The surface this nanobody covers is formed by helices, a short strand and neighbouring loops, where acidic side chains mingle with nonpolar ones. It belongs to an ATP-grasp domain-containing protein from unclassified Candidatus Bathyarchaeota, and the sequence may represent just one domain. Every structure and binding outcome here comes from computation, with none measured in the laboratory.

Target sequence: MDILYRLQRLGLYVINPPEAIEHCVDKYDLLAILEDNGIPVPCTAVTENVDEALKAFNELGEDVIVKPIFGSRGIGSTRLKDPEIASTISRAITFYHGVIYLQEFVHHGFSDIRAFVVGDRVVAAMRRVANSWKTNYSQGARPEPLRLDKSMEEMAIKSAKLIECKIAGVDILESPRGPLVVEVNSQPGWRGLQSVTRVNIADEIVDFVLSELKK

Starting nanobody: QVQLQESGGGLVQAGGSLRLSCAASERNVIFYTMGWFRQAPGREREFLAQIRWSQGLIYYAESVKDRTTISRDNAKNTVYLEMNNLNADDTGIYFCAANIVVSPSYGDKYSYWGQGTQVTVSS

Here is the predicted structure of the unmutated complex.
């Protein structure tokens, strides 16, 4: 099991260019590229300055997520609703020369969408349902099968293309103002998604990688 | 927090050009979107141009896009506004502004402002 997964991820390293991986790791760069190209994203503020962070906390509605700028799977993300705590956390981050990353809290009903993009297609998608605002599969969210509508499918494909990811997991929050892309993962896992689709995701990845290598 | 200082204003002849500078005080400016605005006497503040520092993506107001250039100098943490074919309607106070929010819904809301520099176009 683990050995097969590692071999498939090595294929992801070969096919996704270094620029795409770098964009996905740098969350500011990811969101800025998407927003600049008309992909809706949650309102996000990034700064190295505490006073700027506190002003942004207020402007974002005093209900925000603090994220590690290079983290994944929601580990280390914290919801902040208290200005005193926001101040304390901001000062702690800057004490270690870190970057303060604040994102509006999106009222998404404790679910998000993972669209799995291979080339120019969404090969499978799921809704991840949780008992809290953290919804990724590694946090215990339950996968449910999902067929994306055309507009959301196109948004997922465009997001991956803008980041130059040929194989990507695209995370989408449904919000009162429409769908918002929150992440493009250049090294997506598919264990949870595989449990709710008849599509063999590993085969789709291998077939695509082989077709790209023949080009 | 970021401090913004405009320079390069003054008296300009009609048909002439302006070149304004905006120096940012922070060492790391990569997270900013920088904008230029102006305010003529008795009128509301008007958006002219913006640039996202990290990617260099530029947007111009339609009313001025054919004669306006925004640019940046990463070494000096400075943003520039050039405008050609000036006329009397271009007279006003020109402001540099900065925004740290990534979102179209926040893209028009700039949180940090310079003091402004006066540009007067003589006929």
């Amino acid at each position: 099991m683990d050995i097969l997964y590692r071999l498939q991820r090595l294929g992801l390293y070969v096919i996704n260019p270094p620029e795409a991986i770098e964009h996905c790791v740098d969350k500011y760069d990811l969101l800025a590229i998407l927003e600049d190209n008309g992909i809706p994203v949650p309102c996000t503020a990034v700064t190295e300055n505490v006073d700027e962070a506190l002003k942004a906390f207020n402007e974002l509605g005093e209900d925000v997520i603090v994220k590690p700028i290079f983290g994944s799977r929601g580990i280390g993300s914290t919801r902040l609703k208290d200005p005193e705590i926001a101040s304390t956390i901001s000062r702690a981050i800057t004490f270690y020369h870190g970057v303060i990353y604040l994102q509006e809290f999106v009222h998404h009903g404790f679910s998000d969408i993972r669209a799995f993009v291979v080339g120019d297609r969404v090969v499978a998608a799921m809704r991840r349902v949780a008992n809290s605002w953290k919804t990724n599969y590694s946090q215990g969210a339950r996968p449910e099968p999902l067929r994306l509508d055309k507009s959301m499918e196109e948004m997922a494909i465009k997001s991956a293309k803008l980041i130059e990811c040929k194989i990507a997991g695209v995370d989408i929050l449904e919000s009162p103002r429409g769908p918002l892309v929150v992440e493009v993962n250049s090294q997506p896992g598919w264990r949870g998604l595989q449990s709710v689709t008849r599509v063999n995701i590993a085969d789709e990845i291998v077939d695509f990688v082989l077709s790209e290598l023949k080009k | 927090q970021v401090q913004l200082q405009e320079s390069g204003g003054g008296l300009v002849q009609a048909g002439g050009s302006l070149r304004l500078s905006c120096a940012a005080s922070e060492r790391n400016v990569i997270f900013y979107t920088m904008g230029w605005f102006r305010q003529a006497p008795g009128r509301e503040r008007e958006f002219l141009a913006q640039i996202r520092w990290s990617q260099g993506l530029i947007y111009y107001a339609e009313s001025v896009k054919d004669r306006t250039t925004i640019s940046r100098d990463n070494a000096k943490n400075t943003v520039y506004l050039e405008m050609n074919n000036l006329n009397a309607d271009d007279t006003g106070i020109y402001f540099c502004a900065a925004n740290i929010v990534v979102s179209p819904s926040y893209g028009d809301k700039y949180s940090y402002w310079g003091q402004g520099t006066q540009v007067t176009v003589s006929s």

Numbering runs sequentially along each chain, without an antibody scheme. All replacements are in the binder. Each design is made from and compared with the incumbent, the best design so far, and its replacements carry forward only if it takes that place.

## Design 1

What does E26L+V102Q, in CDR1 and CDR3, do?

Prediction: It greatly weakens binding, and no reliable complex emerges. Binder Val102 rests against target Tyr28, Leu31 and Glu35, and its backbone hydrogen-bonds to that of target Thr44. Polar glutamine may suit this partly greasy site badly, outweighing any relief from removing binder Glu26's charge near target Glu52.

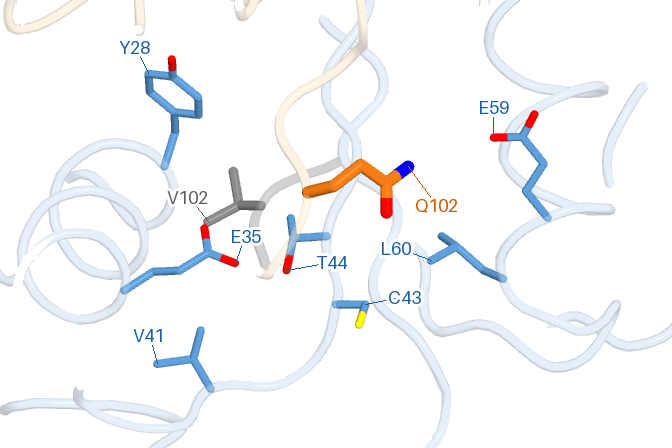
V102Q near target Tyr28, Glu35 and Thr44, with the old side chain gray, the new one orange and target residues blue. These views use one predicted model apiece and draw its polar contacts as dashes; a bond that most other predictions lack is treated as absent in the text.

## Design 2

How does Y32Q+R52S, in CDR1 and CDR2, fare?

Prediction: This is a far poorer binder, with no dependable placement. Binder Tyr32 lies against and hydrogen-bonds to target Glu52, while binder Arg52 forms salt bridges with target Glu35 and Asp36. Removing either the ring or the charge could be responsible.

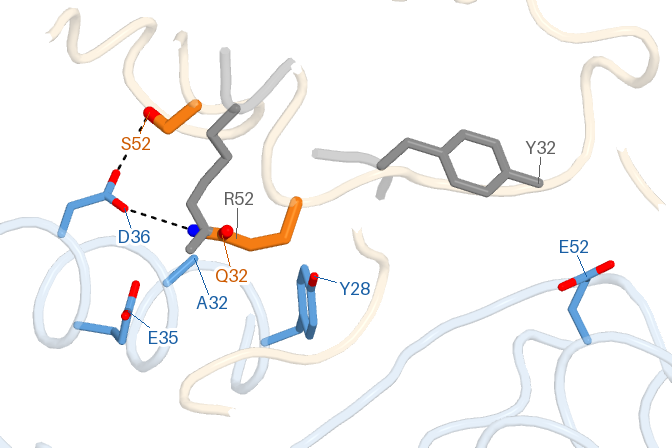
R52S and Y32Q with target Glu35, Asp36 and Glu52.

## Design 3

What follows from S54E+I100L, in CDR2 and CDR3?

Prediction: Binding is severely impaired. Binder Glu54 brings a negative charge close to target Asp26. Binder Leu100 keeps isoleucine's contacts with target Thr47 and Glu52 but loses Ala45, and hydrogen bonds elsewhere disappear. Both repulsion and altered branching may contribute.

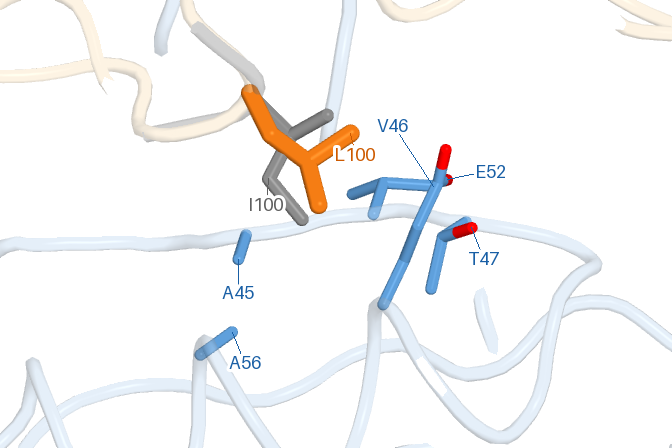
I100L beside target Ala45, Thr47 and Glu52.

## Design 4

What happens with F31E+Y32F, neighbours in CDR1?

Prediction: The pair is very harmful, leaving the binding mode uncertain. Binder Phe31 nestles against target Tyr28, Val46 and Val99, an unpromising setting for a carboxylate. Phenylalanine at binder position 32 also lacks tyrosine's hydrogen-bonding hydroxyl.

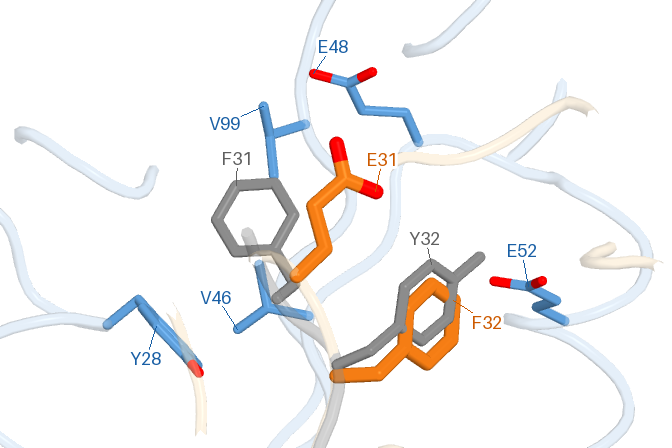
F31E and Y32F laid onto the earlier design's pose, with target Tyr28, Val46, Glu52 and Val99.

## Design 5

And F31G+R52W, in CDR1 and CDR2?

Prediction: Binding weakens sharply, and no trustworthy complex forms. Glycine has no side chain to replace binder Phe31's ring, and neutral tryptophan cannot reproduce binder Arg52's salt bridges. Moving aromatic bulk between loops apparently compensates for little.

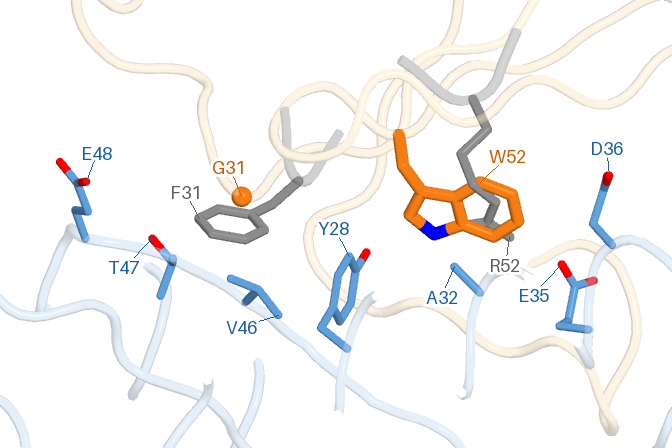
R52W and F31G among target Tyr28, Glu35, Asp36 and Val46.

## Design 6

Where does N28L+S111N, in CDR1 and CDR3, lead?

Prediction: It gives a much poorer binder that cannot be placed with confidence. Leucine's side chain cannot supply binder Asn28's hydrogen bond to target Glu48, and asparagine might disturb binder Ser111's bonds to target Lys55 and Glu59. These contacts alone hardly explain so large a loss.

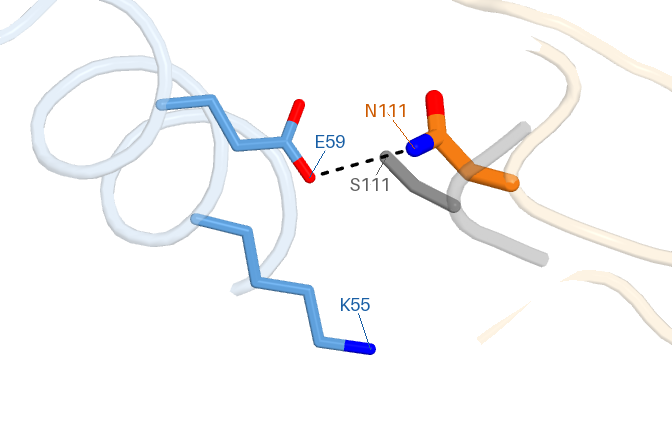
S111N beside target Lys55 and Glu59.

## Design 7

What about N28L+F31Y+S103I, across CDR1 and CDR3?

Prediction: The combination strongly impairs binding, with no credible arrangement of the partners. Binder position 28 again loses its polar group, position 31 adds a hydroxyl near nonpolar target residues, and position 103 grows beside target Cys43. The recurrence of N28L makes it a suspect, though it is never tested alone.

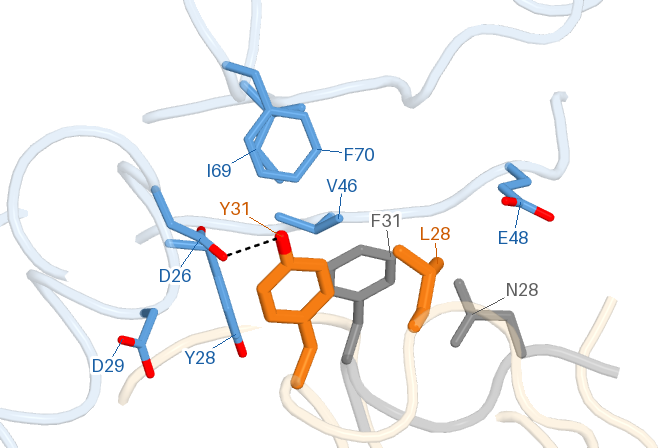
F31Y and N28L near target Tyr28, Val46 and Glu48.

## Design 8

How does I30S+V102M, in CDR1 and CDR3, compare?

Prediction: It is a better binder and becomes the incumbent. Binder Met102 keeps valine's contacts, including the backbone pairing, and now also presses against target Ala32 and Thr44. A longer, flexible, nonpolar side chain plausibly fills this site more fully. Binder position 30 only grazes target Tyr28 before and after, though its contribution cannot be excluded.

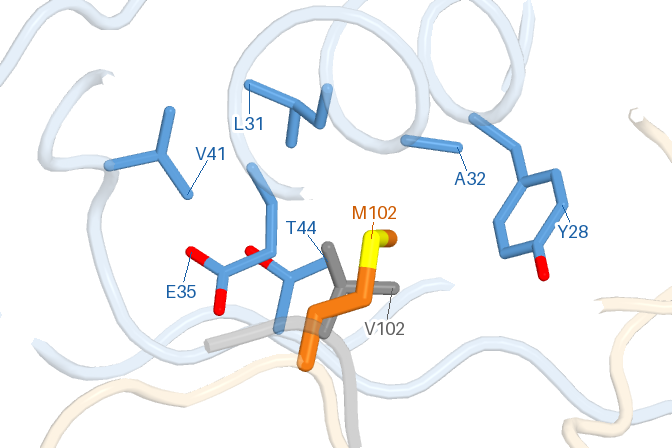
V102M among target Tyr28, Leu31, Ala32, Glu35 and Thr44.

## Design 9

What comes of V101I+Y106N+Y112F, all in CDR3?

Prediction: Binding strengthens, making this the incumbent. Binder Ile101 settles against target Ala56 and Glu59, which valine only brushed, and the extra carbon may improve the fit. Binder Phe112 retains tyrosine's contacts with target Glu52 and Lys55. Binder Asn106 gives up tyrosine's hold on target Cys43 and Glu59, a loss this combination tolerates.

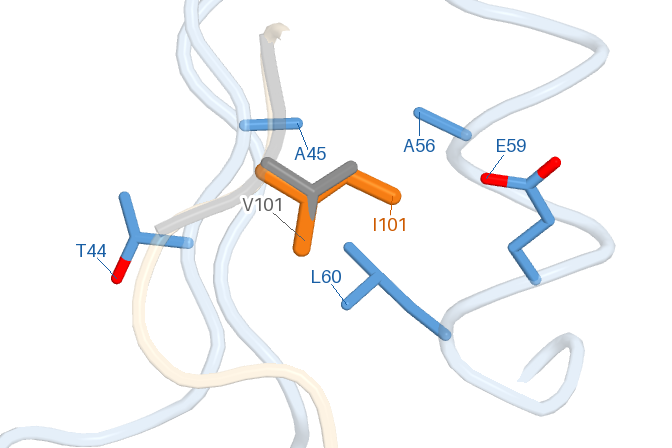
V101I near target Ala45, Ala56, Glu59 and Leu60.

## Design 10

What is the effect of S103G+P104R, adjacent in CDR3?

Prediction: The pair is helpful and joins the incumbent. Binder Pro104 had become peripheral, whereas arginine forms a salt bridge with target Glu59. Binder Gly103 loses serine's contact with target Val41 but keeps the backbone hydrogen bond to Glu35. Binder Ile100 also gains backbone pairing with target Val46, so both added charge and a freer loop may help.

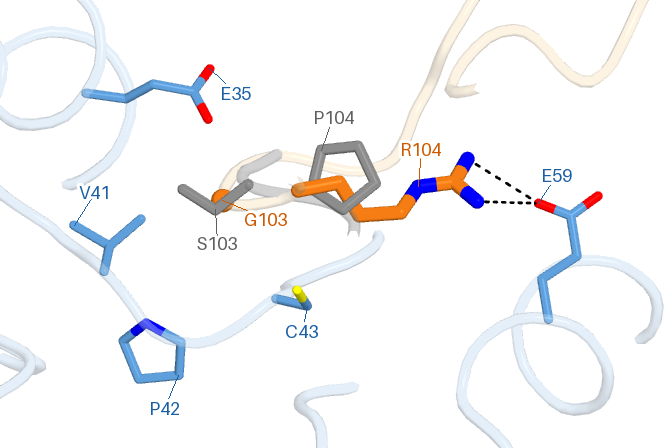
S103G and P104R with target Glu35, Val41 and Glu59.

## Design 11

How does N28Y+Q55K+S111H, spanning the three CDRs, perform?

Prediction: This is a poorer binder. Binder Tyr28 still touches target Glu48 but lacks asparagine's hydrogen bond. Binder Lys55 loses glutamine's bond to target Asp29 and forms no salt bridge, despite its charge. Binder His111 preserves serine's contacts, so the lost bonds are the likelier cause.

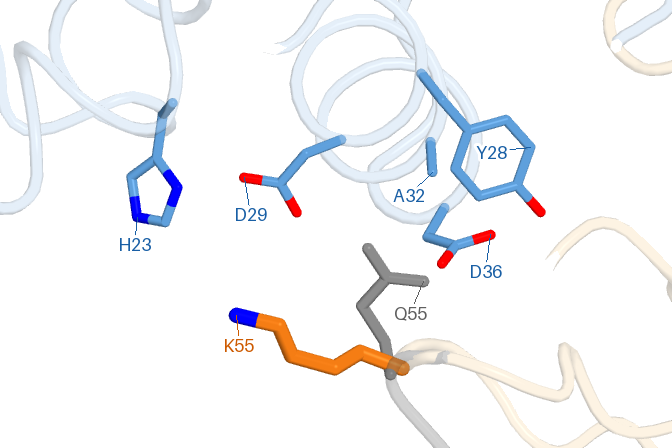
Q55K near target His23 and Asp29.

## Design 12

What does Q55H+G103M, in CDR2 and CDR3, bring?

Prediction: It impairs binding. Binder His55 keeps the hydrogen bond to target Asp29 and adds contact with Ile33. Binder Met103 reaches target Cys43 but loses glycine's bond to Glu35, while binder Ile100's backbone pairing disappears. Bulk at position 103 may unsettle the loop.

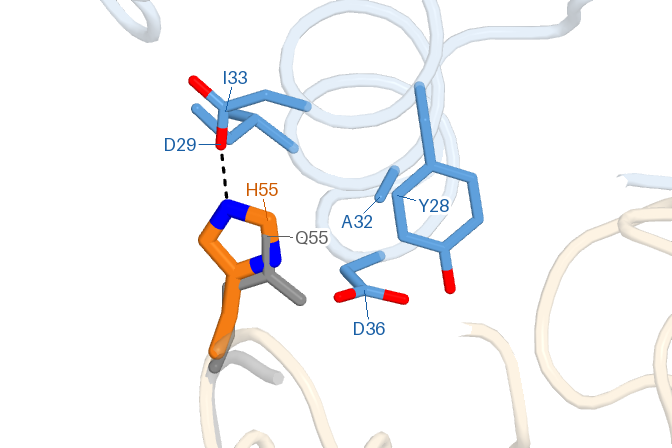
Q55H beside target Asp29 and Ile33.

## Design 13

How about Y32H+Q55T, in CDR1 and CDR2?

Prediction: Binding weakens. The nanobody shifts, and binder His32 hydrogen-bonds to target Glu35 instead of Glu52. The shorter binder Thr55 loses the bond to target Asp29. Binder framework residues Gln1 and Val2 also release target Glu52, suggesting that the replaced residues help set the overall orientation.

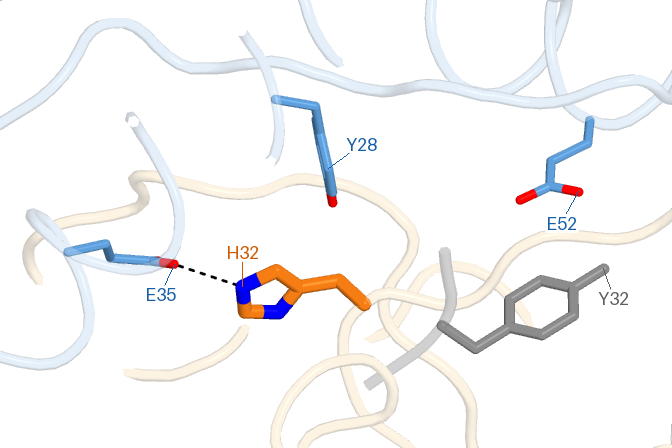
Y32H with target Tyr28, Glu35 and Glu52.

## Design 14

What results from Y32N+R52N, in the same loops?

Prediction: The result is a far poorer binder. Binder Asn32 trades target Glu52 for a hydrogen bond to Tyr28. Binder Asn52 hydrogen-bonds to target Asp36, but arginine's salt bridges are gone, as are the framework contacts with target Asn49 and Glu52. These short amides seem inadequate substitutes.

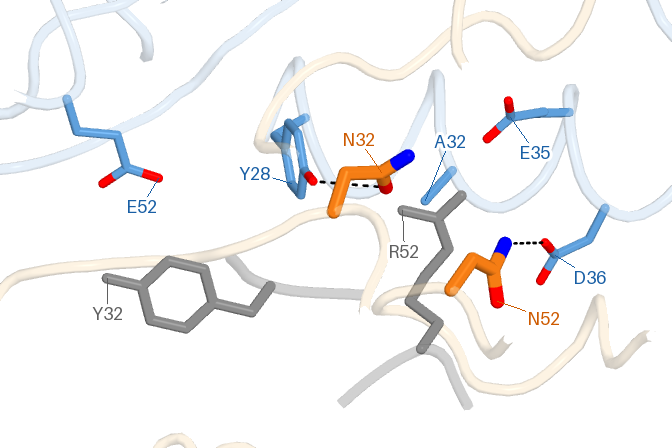
R52N and Y32N with target Tyr28, Glu35, Asp36 and Glu52.

## Design 15

Where does F31E+R52M+L57R, across CDR1 and CDR2, leave us?

Prediction: The set is highly harmful. Binder Glu31 makes a backbone hydrogen bond to target Tyr28 but loses the ring's packing. Binder Met52 merely touches target Glu35, and binder Arg57, like leucine, lies against target Asp36 without a salt bridge. A nearby positive charge seemingly cannot stand in for a well-placed one.

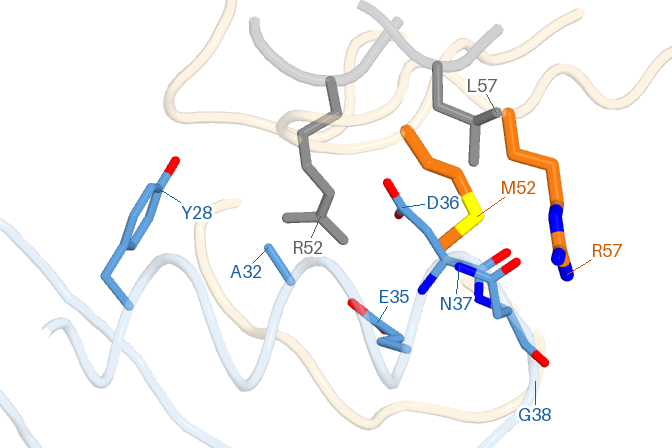
R52M and L57R near target Glu35 and Asp36.

## Design 16

What happens under Y32P+L57K+G103I, one in each CDR?

Prediction: Binding is greatly weakened, and no convincing complex appears. Proline removes binder Tyr32's ring and constrains the backbone, lysine replaces binder Leu57 beside target Asp36, and isoleucine may crowd binder position 103 near target Glu35. Their separate effects are unresolved.

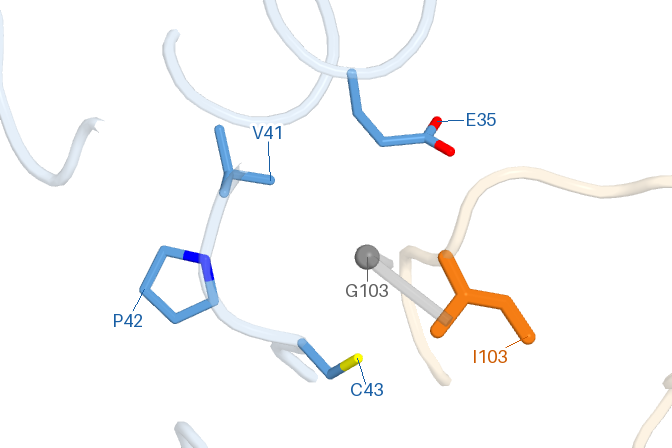
G103I among target Glu35, Val41, Pro42 and Cys43.

## Design 17

How does N28D+S111G, in CDR1 and CDR3, turn out?

Prediction: The pair is essentially harmless but brings no gain, so the incumbent stays. Binder Asp28 loses the hydrogen bond to target Glu48 and sets a like charge beside it. Binder Gly111 swaps serine's contacts with target Lys55 and Glu59 for a backbone bond to Lys55. The contacts do not explain this tolerance, which shows that the bond to Glu48 is not indispensable.

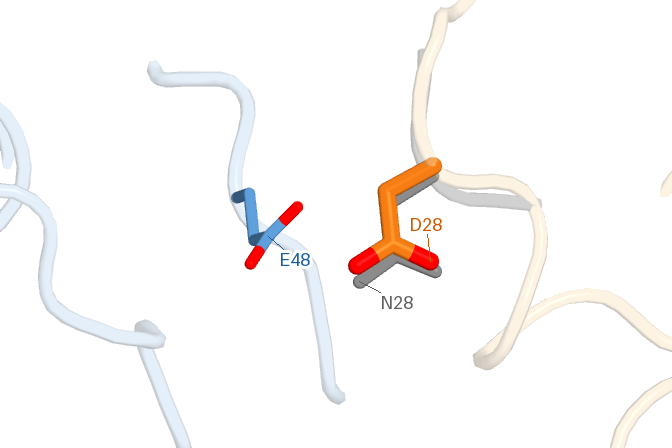
N28D beside target Glu48.

## What the target wants

The best overall is Design 10, carrying I30S+V101I+V102M+S103G+P104R+Y106N+Y112F. It is a far better predicted binder than the start, with a confidently modelled interface.

Final nanobody: QVQLQESGGGLVQAGGSLRLSCAASERNVSFYTMGWFRQAPGREREFLAQIRWSQGLIYYAESVKDRTTISRDNAKNTVYLEMNNLNADDTGIYFCAANIIMGRSNGDKYSFWGQGTQVTVSS

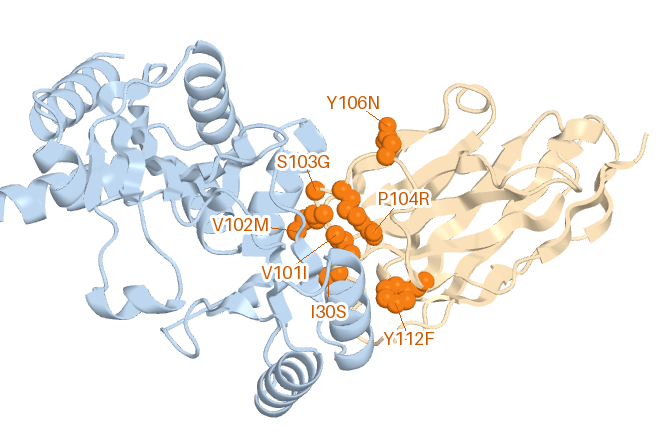
The whole final complex, with the target pale blue, the binder pale orange and side chains that differ from the start as orange spheres.

Because replacements always come in groups, preferences at single positions remain inferences. The predictions favor a nonpolar CDR3 stretch, binder Ile100, Ile101 and Met102, with backbone pairing to target Thr44 and Val46 and side chains that fill the surface alongside. They favor a small residue at binder position 103, followed by Arg104 reaching target Glu59.

Elsewhere they favor keeping binder Phe31 against target Tyr28, Val46 and Val99, binder Tyr32 on target Glu52, binder Arg52 bridging target Glu35 and Asp36, and binder Gln55 bonded to target Asp29. Small polar residues appear acceptable at binder position 28, and position 111 tolerates glycine.

Designs are predicted to suffer when they replace the aromatics at binder positions 31 and 32 or the arginine at 52, put large hydrophobic residues at 28 or 103, or introduce glutamate at 54 or glutamine at 102. On this acidic surface, positive charge appears useful where it can actually form a salt bridge.